The target is the DUF1971 domain-containing protein from Rhodobacterales, and the binder is an 87-residue minibinder.

Target sequence: MTDMLPKNAVHYATSRFTHETLPDKLRKDHSTKAGVWGLLVVQSGELLLRREDKEDFVITAGEVAVFAPQEVHSIEAMDNVEFEVQFHRQEAPDAA

Starting binder sequence: NLSAAQYIHAFRMLMAYEVDEPDEEIMRKMDRLTRLVNQGPGAYDEAYEVAKEIAELARGKMSEEAREEAQEILEKIKKAIEAEKAQ

Structure prediction before any mutation:
């Protein structure tokens, strides 16, 4: 429940990685900008998601985890992991 | 060494993380980049050009460090495309 995307979030990018292709930026403490949510989806293997002020979470195949806008996090990838990050942006309601 | 597609994935991730308040044009080009990569290697030259356009449009919406990182990835995309054509 604490790892839910808001209803008004719209998907706008997905990037796929392995333990070999995971950018160094994700291995270090980092955060998304305001309004940007991330959904971690593991296809195989394991990831460790570290989030400030939360317990570490090991994500395995078939599981998902969410990081919230501006939430400081880092990712540790195990050998042979395959995963993707699905980015969603919260937009303001229709301005019309 | 990564494939052209893998570097394009890294570029899209960097933009998604680092660009503050992307406007509609940036968002449309991100979507176009996704479609071009999905078409396969024949579209990678155009994908590279679209990636460059995204980075230029977003220059004022990301840190200097992120701009430098974007340029490094763009160079790697170009080199990977050229290497894959030579095979």
């Amino acid at each position: 429940m604490t790892d839910m995307l808001p209803k008004n979030a719209v998907h706008y990018a997905t990037s796929r990685f392995t333990h070999e292709t995971l950018p160094d930026k994700l291995r270090k403490d980092h955060s998304t900008k305001a309004g940007v949510w991330g959904l971690l989806v593991v296809q195989s293997g394991e990831l460790l998601l570290r989030r400030e002020d939360k317990e570490d979470f090991v994500i395995t195949a078939g599981e998902v985890a969410v990081f919230a806008p501006q939430e400081v996090h880092s990712i540790e990838a195990m050998d042979n992991v395959e995963f993707e990050v699905q980015f969603h942006r919260q937009e303001a309601p229709d301005a019309a | 060494n990564l494939s052209a597609a893998q570097y394009i994935h890294a570029f899209r991730m960097l933009m998604a993380y680092e660009v503050d308040e992307p406007d509609e044009e940036i968002m449309r080009k991100m979507d176009r980049l996704t479609r071009l990569v999905n078409q396969g290697p024949g579209a990678y030259d155009e994908a590279y050009e679209v990636a460059k356009e995204i980075a230029e449009l977003a220059r004022g919406k990301m840190s200097e460090e992120a701009r430098e990182e974007a340029q490094e990835i763009l160079e790697k995309i170009k080199k990977a495309i050229e290497a894959e054509k030579a095979q």

Every structure, contact and score in these notes was computed by a model judging predicted interfaces; nothing was measured, and whether any of these designs really binds is unknown.

## Variant 1: H9Q, E21N, E24D, D31S

His9 sat on the binder's helix 1, where its backbone hydrogen-bonded to the target's Ser15 and its side chain packed against Ser15 and Arg16. Glu21, in the loop after that helix, just grazed the target's Arg89. Glu24 and Asp31, both on helix 2, had no steady contact with the target.

The variant scored far above the starting design, and all four mutations were carried forward. Gln9 kept the old contacts and added a side-chain hydrogen bond to the backbone of Arg16. Asp24 formed a salt bridge with Arg89, and Ser31 hydrogen-bonded to the backbone of Tyr12, while Asn21 touched nothing steadily. The new polar contacts probably helped, but the four mutations came together and cannot be ranked.

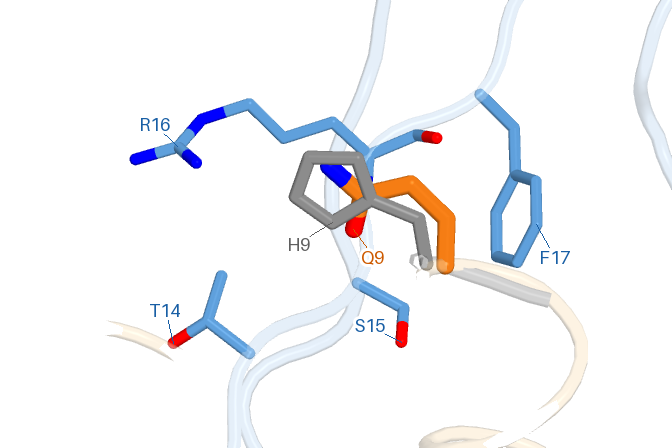
H9Q beside the target's Thr14, Ser15, Arg16 and Phe17, with the old side chain in gray, the new one in orange and the target in blue. In every panel, a dashed line is a polar contact in that particular model; the text follows the consensus of the predictions, so the two can differ.

## Variant 2: L2I, Q9L, A10L, Y17S

Leu2 lightly touched the target's Thr21, and Ala10 lightly touched Phe17. Gln9 held Ser15 and Arg16 as described above. Tyr17, on helix 1, was the broadest contact: it packed against the target's Leu26, His30, Ser31, Thr32, Phe67, His73 and Phe87, and hydrogen-bonded to His73.

This one fell far below the running best, which stayed unchanged. The model found no pose it trusted, so there were no new contacts to read. Serine is much smaller than tyrosine and has no ring, so losing Tyr17 is a plausible cause, though any of the four could have contributed.

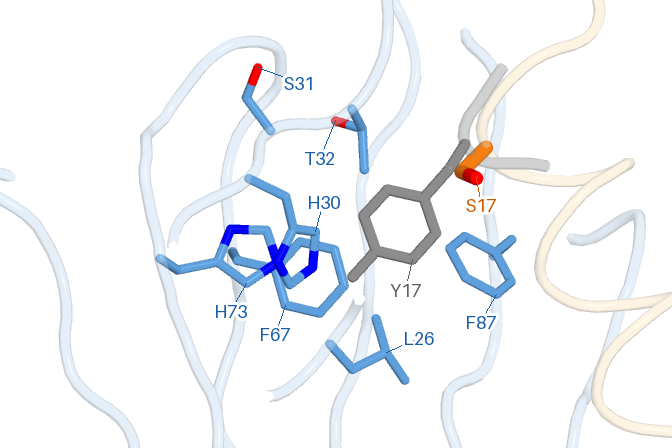
Y17S beside the target's Leu26, His30, Ser31, Thr32, Phe67, His73 and Phe87.

## Variant 3: L2T, A16E, P22V, S31V

Ala16, on helix 1, packed against the target's Phe87. Pro22, in the following loop, made a backbone hydrogen bond to Arg89. Ser31 hydrogen-bonded to Tyr12 through both its backbone and its side chain, and Leu2 still only brushed Thr21.

Again the score dropped far below the running best, and none of the mutations was kept. No reliable pose emerged. A likely contributor is A16E, which put a larger, charged side chain where a small one had faced an aromatic ring, but the variant does not isolate it.

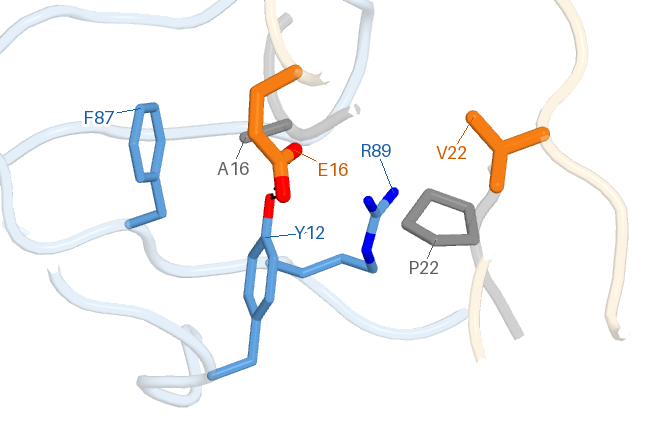
A16E and P22V beside the target's Tyr12, Phe87 and Arg89.

## Variant 4: M30K

Met30, on the binder's helix 2, packed against the target's Tyr12 and Ala13. This mutation was made alone.

The running best stood, with the variant scoring far below it. Because nothing else changed, the drop belongs to M30K. The model no longer placed the binder with confidence. The likely reason is that lysine brought a positive charge to a spot where an uncharged side chain had packed on Tyr12 and Ala13.

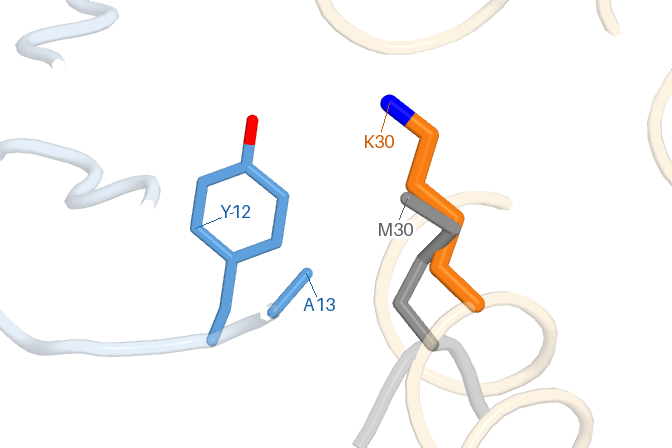
M30K beside the target's Tyr12 and Ala13.

## Variant 5: Q9M

Gln9 returned, this time by itself. Its backbone bonded to the target's Ser15, and its side chain packed on Ser15 and Arg16 and hydrogen-bonded to the backbone of Arg16.

Far below the running best was the result, so glutamine stayed. The predicted pose was lost with this single mutation. Methionine is of similar length but cannot make the side-chain hydrogen bond to Arg16, which probably accounts for at least part of the fall.

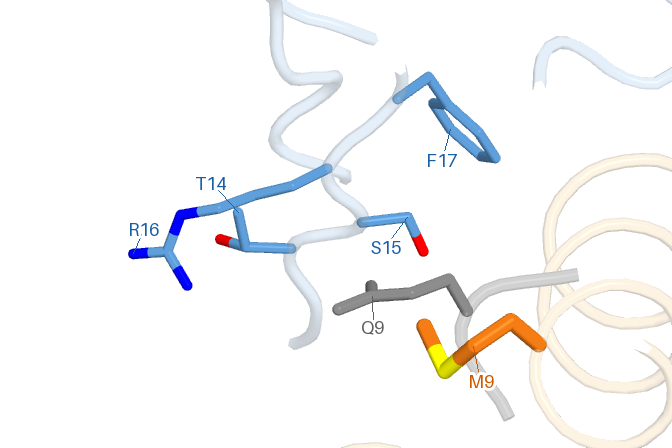
Q9M beside the target's Thr14, Ser15, Arg16 and Phe17.

## Variant 6: L14I, E69Q

Both residues met the target's Lys25. Leu14, on helix 1, packed against it, and Glu69, on helix 4, formed a salt bridge with it.

The variant scored below the running best, though not drastically, and was set aside. Ile14 still packed on Lys25, whereas Gln69 only grazed it; the binder's Glu18 now packed there too. Glutamine has no charge to pair with lysine, so the lost salt bridge is the likelier cause, but the two mutations were not separated.

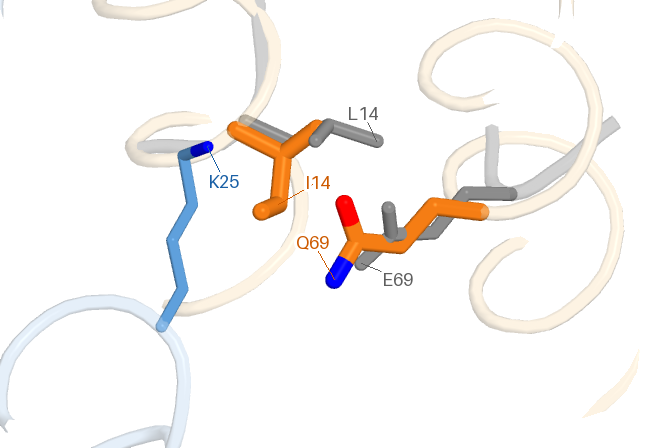
L14I and E69Q beside the target's Lys25.

## Variant 7: E18K, D23E, D24E, E69I

Glu18, near the end of helix 1, lay close to the target's Lys25 and Lys33 without firm contact. Asp23, in the loop, was only just within reach of Arg89. Asp24 held its salt bridge with Arg89, and Glu69 its salt bridge with Lys25.

With all four changed, the score landed far below the running best, which was retained. No trusted pose was left to inspect. E18K placed a positive charge near two lysines, and E69I removed a negative one, so poorer charge matching is a reasonable inference for the group.

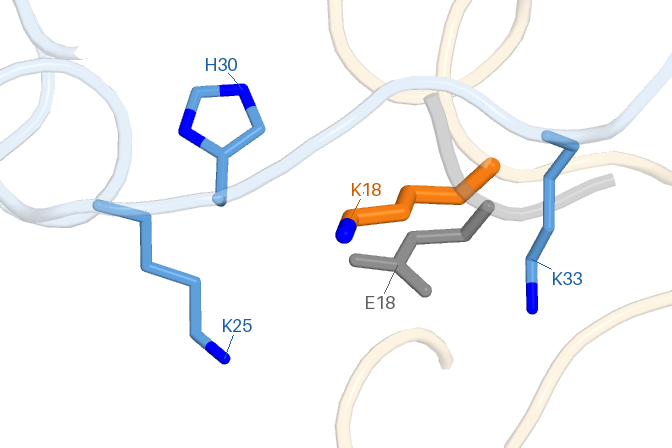
E18K beside the target's Lys25, His30 and Lys33.

## Variant 8: D20G, I54V

Asp20, in the loop after helix 1, slightly touched the target's Lys33. Ile54, on helix 3, had no steady contact with the target.

The variant scored above the running best and replaced it, carrying both mutations forward. Gly20 lightly touched Lys33, Ala34 and Val36. Nearby, Glu18 gained a salt bridge with Lys33, while Asn21 packed on Ala34 and paired with it backbone to backbone. Glycine's small size may have let the loop settle closer to the target, but I54V came along and its share is unknown.

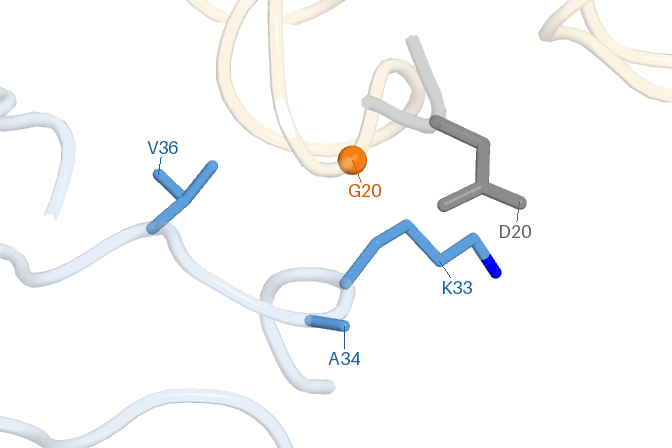
D20G beside the target's Lys33, Ala34 and Val36.

## Variant 9: N21Q, E69F

Asn21 now had the contacts with the target's Ala34 just described. Glu69 still formed its salt bridge with Lys25.

The outcome was far below the running best, and both original residues remained. The model could not place this version confidently. Gln21 is longer than asparagine, and Phe69 lacks the charge that had paired with Lys25; either change, or both, may have mattered.

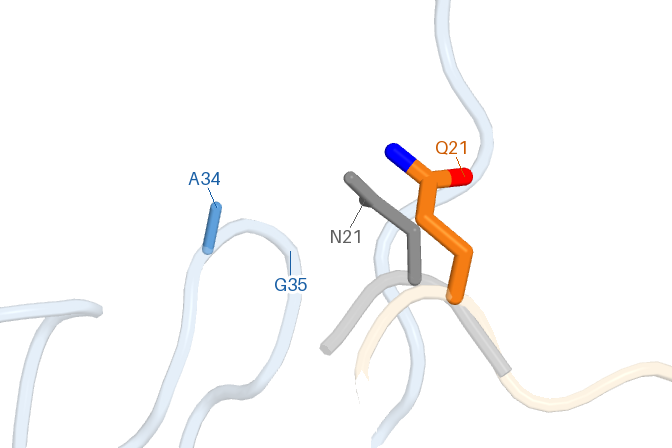
N21Q beside the target's Ala34 and Gly35.

## Variant 10: Y17K, P22T

Tyr17 kept its broad packing and now hydrogen-bonded to the target's His30 and His73, with a backbone-to-backbone bond to Lys33. Pro22 packed on Tyr12 and Arg89 and made a backbone hydrogen bond to Arg89.

Neither mutation was kept, since the pair scored far below the running best. There was no dependable pose. Lysine has no aromatic ring and adds positive charge close to the target's own lysines, so Y17K is a likely contributor, although P22T was never tested apart from it here.

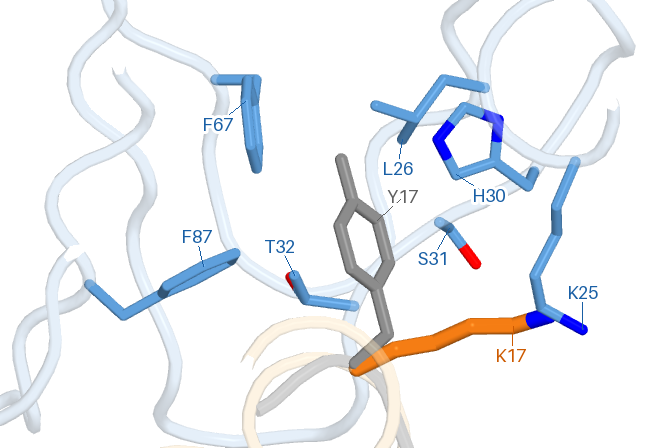
Y17K, laid onto the earlier design's pose, beside the target's Lys25, Leu26, His30, Ser31, Thr32, Phe67 and Phe87.

## Variant 11: A16V

Ala16 packed against the target's Phe87 from helix 1. It was the only residue changed.

Even this small mutation scored far below the running best, so alanine stayed, and confidence in the pose disappeared. Valine is apolar like alanine but bulkier, which suggests that space here is tight.

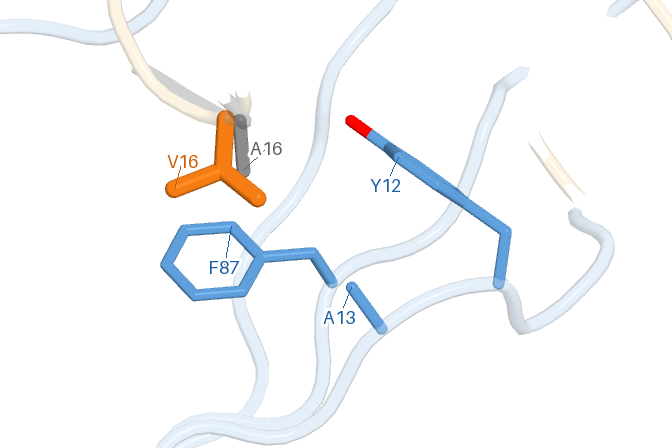
A16V beside the target's Tyr12, Ala13 and Phe87.

## Variant 12: Q9H, R12K, Y17E, P22W

Gln9, Tyr17 and Pro22 had the contacts already described. Arg12, on helix 1, used its side chain to hydrogen-bond to the backbone of the target's Thr14.

The four together came out far below the running best, which carried on unchanged. No new contacts could be read. Replacing Tyr17's ring with a charged, non-aromatic side chain probably hurt, but with four mutations at once no single one can be blamed.

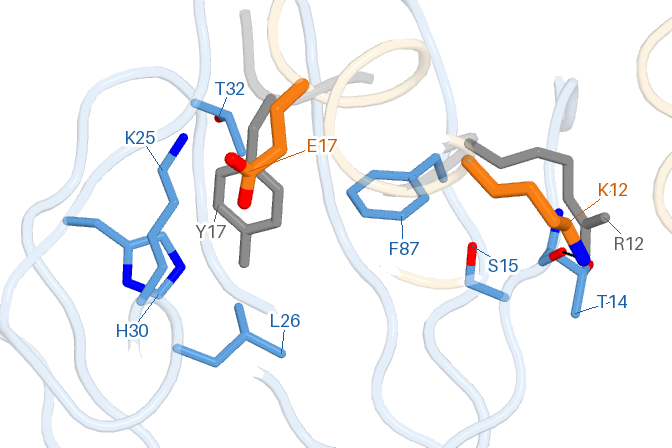
Y17E and R12K beside the target's Thr14, Ser15, Lys25, Leu26, His30, Thr32 and Phe87.

## Variant 13: E18R

Glu18 formed salt bridges with two target residues, Lys25 and Lys33. It was changed alone.

Measured against the running best, the variant scored far below, and glutamate was kept. The model lost its confident pose. Arginine reversed the charge, so attraction to two lysines would be expected to become repulsion.

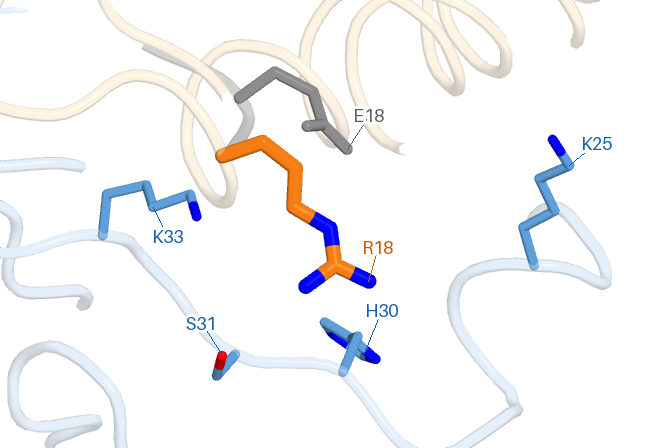
E18R beside the target's Lys25, His30, Ser31 and Lys33.

## Variant 14: M13F, Y17Q, S31D, L57E

Met13, on helix 1, packed against the target's Phe17, Pro23 and Leu26, with a backbone hydrogen bond to Ser15. Tyr17 made its usual wide contact. Ser31 paired backbone to backbone with Tyr12, and Leu57, on helix 3, had no steady target contact.

This combination also scored far below the running best and was dropped, with no trusted pose. Glutamine can hydrogen-bond but lacks tyrosine's aromatic ring, a probable part of the loss; the other three mutations blur the picture.

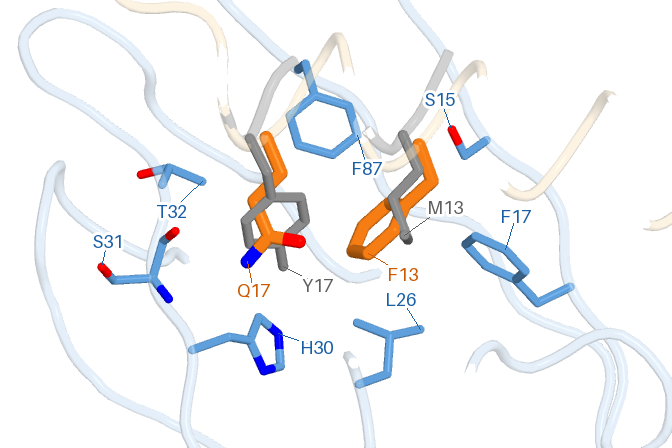
Y17Q and M13F beside the target's Ser15, Phe17, Leu26, His30, Ser31, Thr32 and Phe87.

## Variant 15: R12L

Arg12 hydrogen-bonded through its side chain to the backbone of the target's Thr14. No other residue was altered.

The variant scored above the running best, and R12L was carried forward. Leu12 only skimmed Ala13, Thr14 and Ser15. The binder's Thr34 gained packing on Thr14, while Met13 lost its backbone hydrogen bond to Ser15. These contacts do not clearly explain the gain.

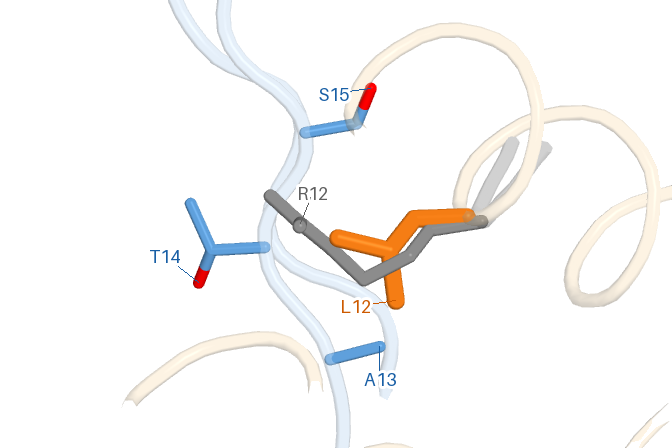
R12L beside the target's Ala13, Thr14 and Ser15.

## Variant 16: M13Q, P22T

Met13 packed on the target's Phe17, Pro23 and Leu26. Pro22 packed on Tyr12 and Arg89 and hydrogen-bonded to Arg89 through its backbone.

The score came in below the running best, and both mutations were discarded. Gln13 hydrogen-bonded to Ser15 and packed on Phe17, Leu26 and Phe87, but Thr22 had no steady contact. Asn21 shifted from Ala34 to Gly35, Arg89 and Gln90, while Gln9 lost its backbone bond to Ser15 and Glu18 its salt bridge with Lys33. Those losses probably outweighed the gains.

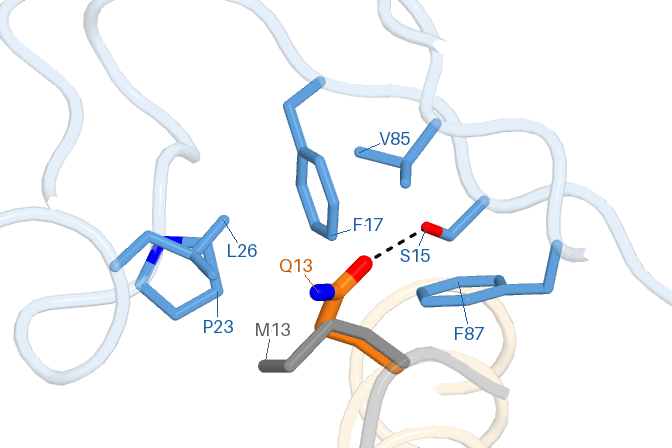
M13Q beside the target's Ser15, Phe17, Pro23, Leu26, Val85 and Phe87.

## Variant 17: Y17W, E69W

Tyr17 packed on its seven target residues and hydrogen-bonded to His73. Glu69 formed the salt bridge with Lys25.

Two tryptophans left the design below the running best, so neither stayed. Trp17 packed only on Leu26 and His30, and Trp69 on Lys25 and Leu26. Met13 exchanged Pro23 for Phe87, and Glu18 lost its salt bridge with Lys25. Tryptophan is aromatic but larger than tyrosine, so it may have fitted this site less well.

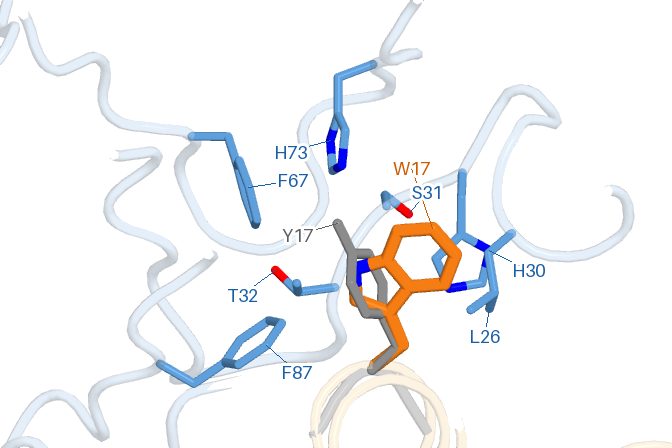
Y17W beside the target's Leu26, His30, Ser31, Thr32, Phe67, His73 and Phe87.

## Variant 18: L12V, Y17M, P22E, T34V

Leu12 lightly touched the target's Ala13, Thr14 and Ser15. Tyr17 and Pro22 had their familiar contacts. Thr34, on helix 2, packed on Thr14 and hydrogen-bonded to its backbone.

The result was far below the running best, and all four mutations were rejected. Val12 kept the same light touches. Met17 lost Phe67 and His73, Glu22 had no steady contact, and Val34 packed on Ala13 instead of Thr14. Met13 regained its backbone bond to Ser15 and reached Val85 and Phe87, but lost Pro23; Glu18 lost its salt bridge with Lys33, and Asn21 its packing on Ala34. The lost polar contacts likely mattered, though the shares are unknown.

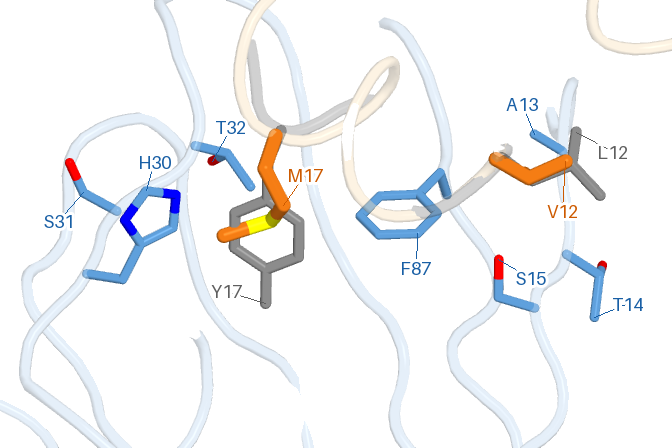
Y17M and L12V beside the target's Ala13, Thr14, Ser15, His30, Ser31, Thr32 and Phe87.

## The overall best

The best design was the one reached with R12L. It carried H9Q, R12L, D20G, E21N, E24D, D31S and I54V, and it scored far above the starting design.

Final binder sequence: NLSAAQYIQAFLMLMAYEVGNPDDEIMRKMSRLTRLVNQGPGAYDEAYEVAKEVAELARGKMSEEAREEAQEILEKIKKAIEAEKAQ

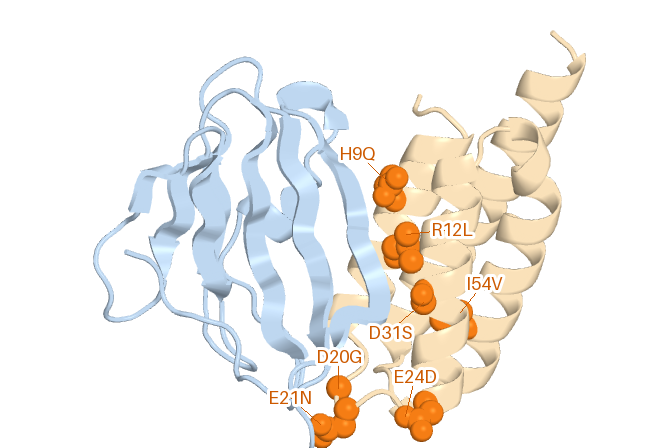
The whole final complex, with the target in pale blue, the binder in pale orange and the side chains that differ from the start as orange spheres.

## What this target wants from a binder

The predictions favor a helix 1 that does most of the work. Position 17 wants tyrosine: serine, lysine, glutamate, glutamine, tryptophan and methionine all came in variants that scored lower, though never alone. Position 9 favors glutamine, which can pack and hydrogen-bond; methionine alone failed there. Position 16 wants something as small as alanine, since even valine cost a great deal. Position 13 seems to suit methionine, but its replacements were tested only in company.

Charge matters around the target's Lys25 and Lys33. Position 18 should be negative, because arginine alone was heavily penalized. Glutamate at 69 also looks useful, with less certainty, as does aspartate at 24 facing Arg89.

On helix 2, position 30 wants an uncharged side chain such as methionine against Tyr12 and Ala13, and lysine should be avoided. Ser31 and Thr34 appear to help through polar contacts with Tyr12 and Thr14. In the loop, Gly20, Asn21 and Pro22 are the favored set, though none was isolated. Position 12 is a useful caution: leucine scored above arginine despite giving up a hydrogen bond, so counting contacts does not always predict the score.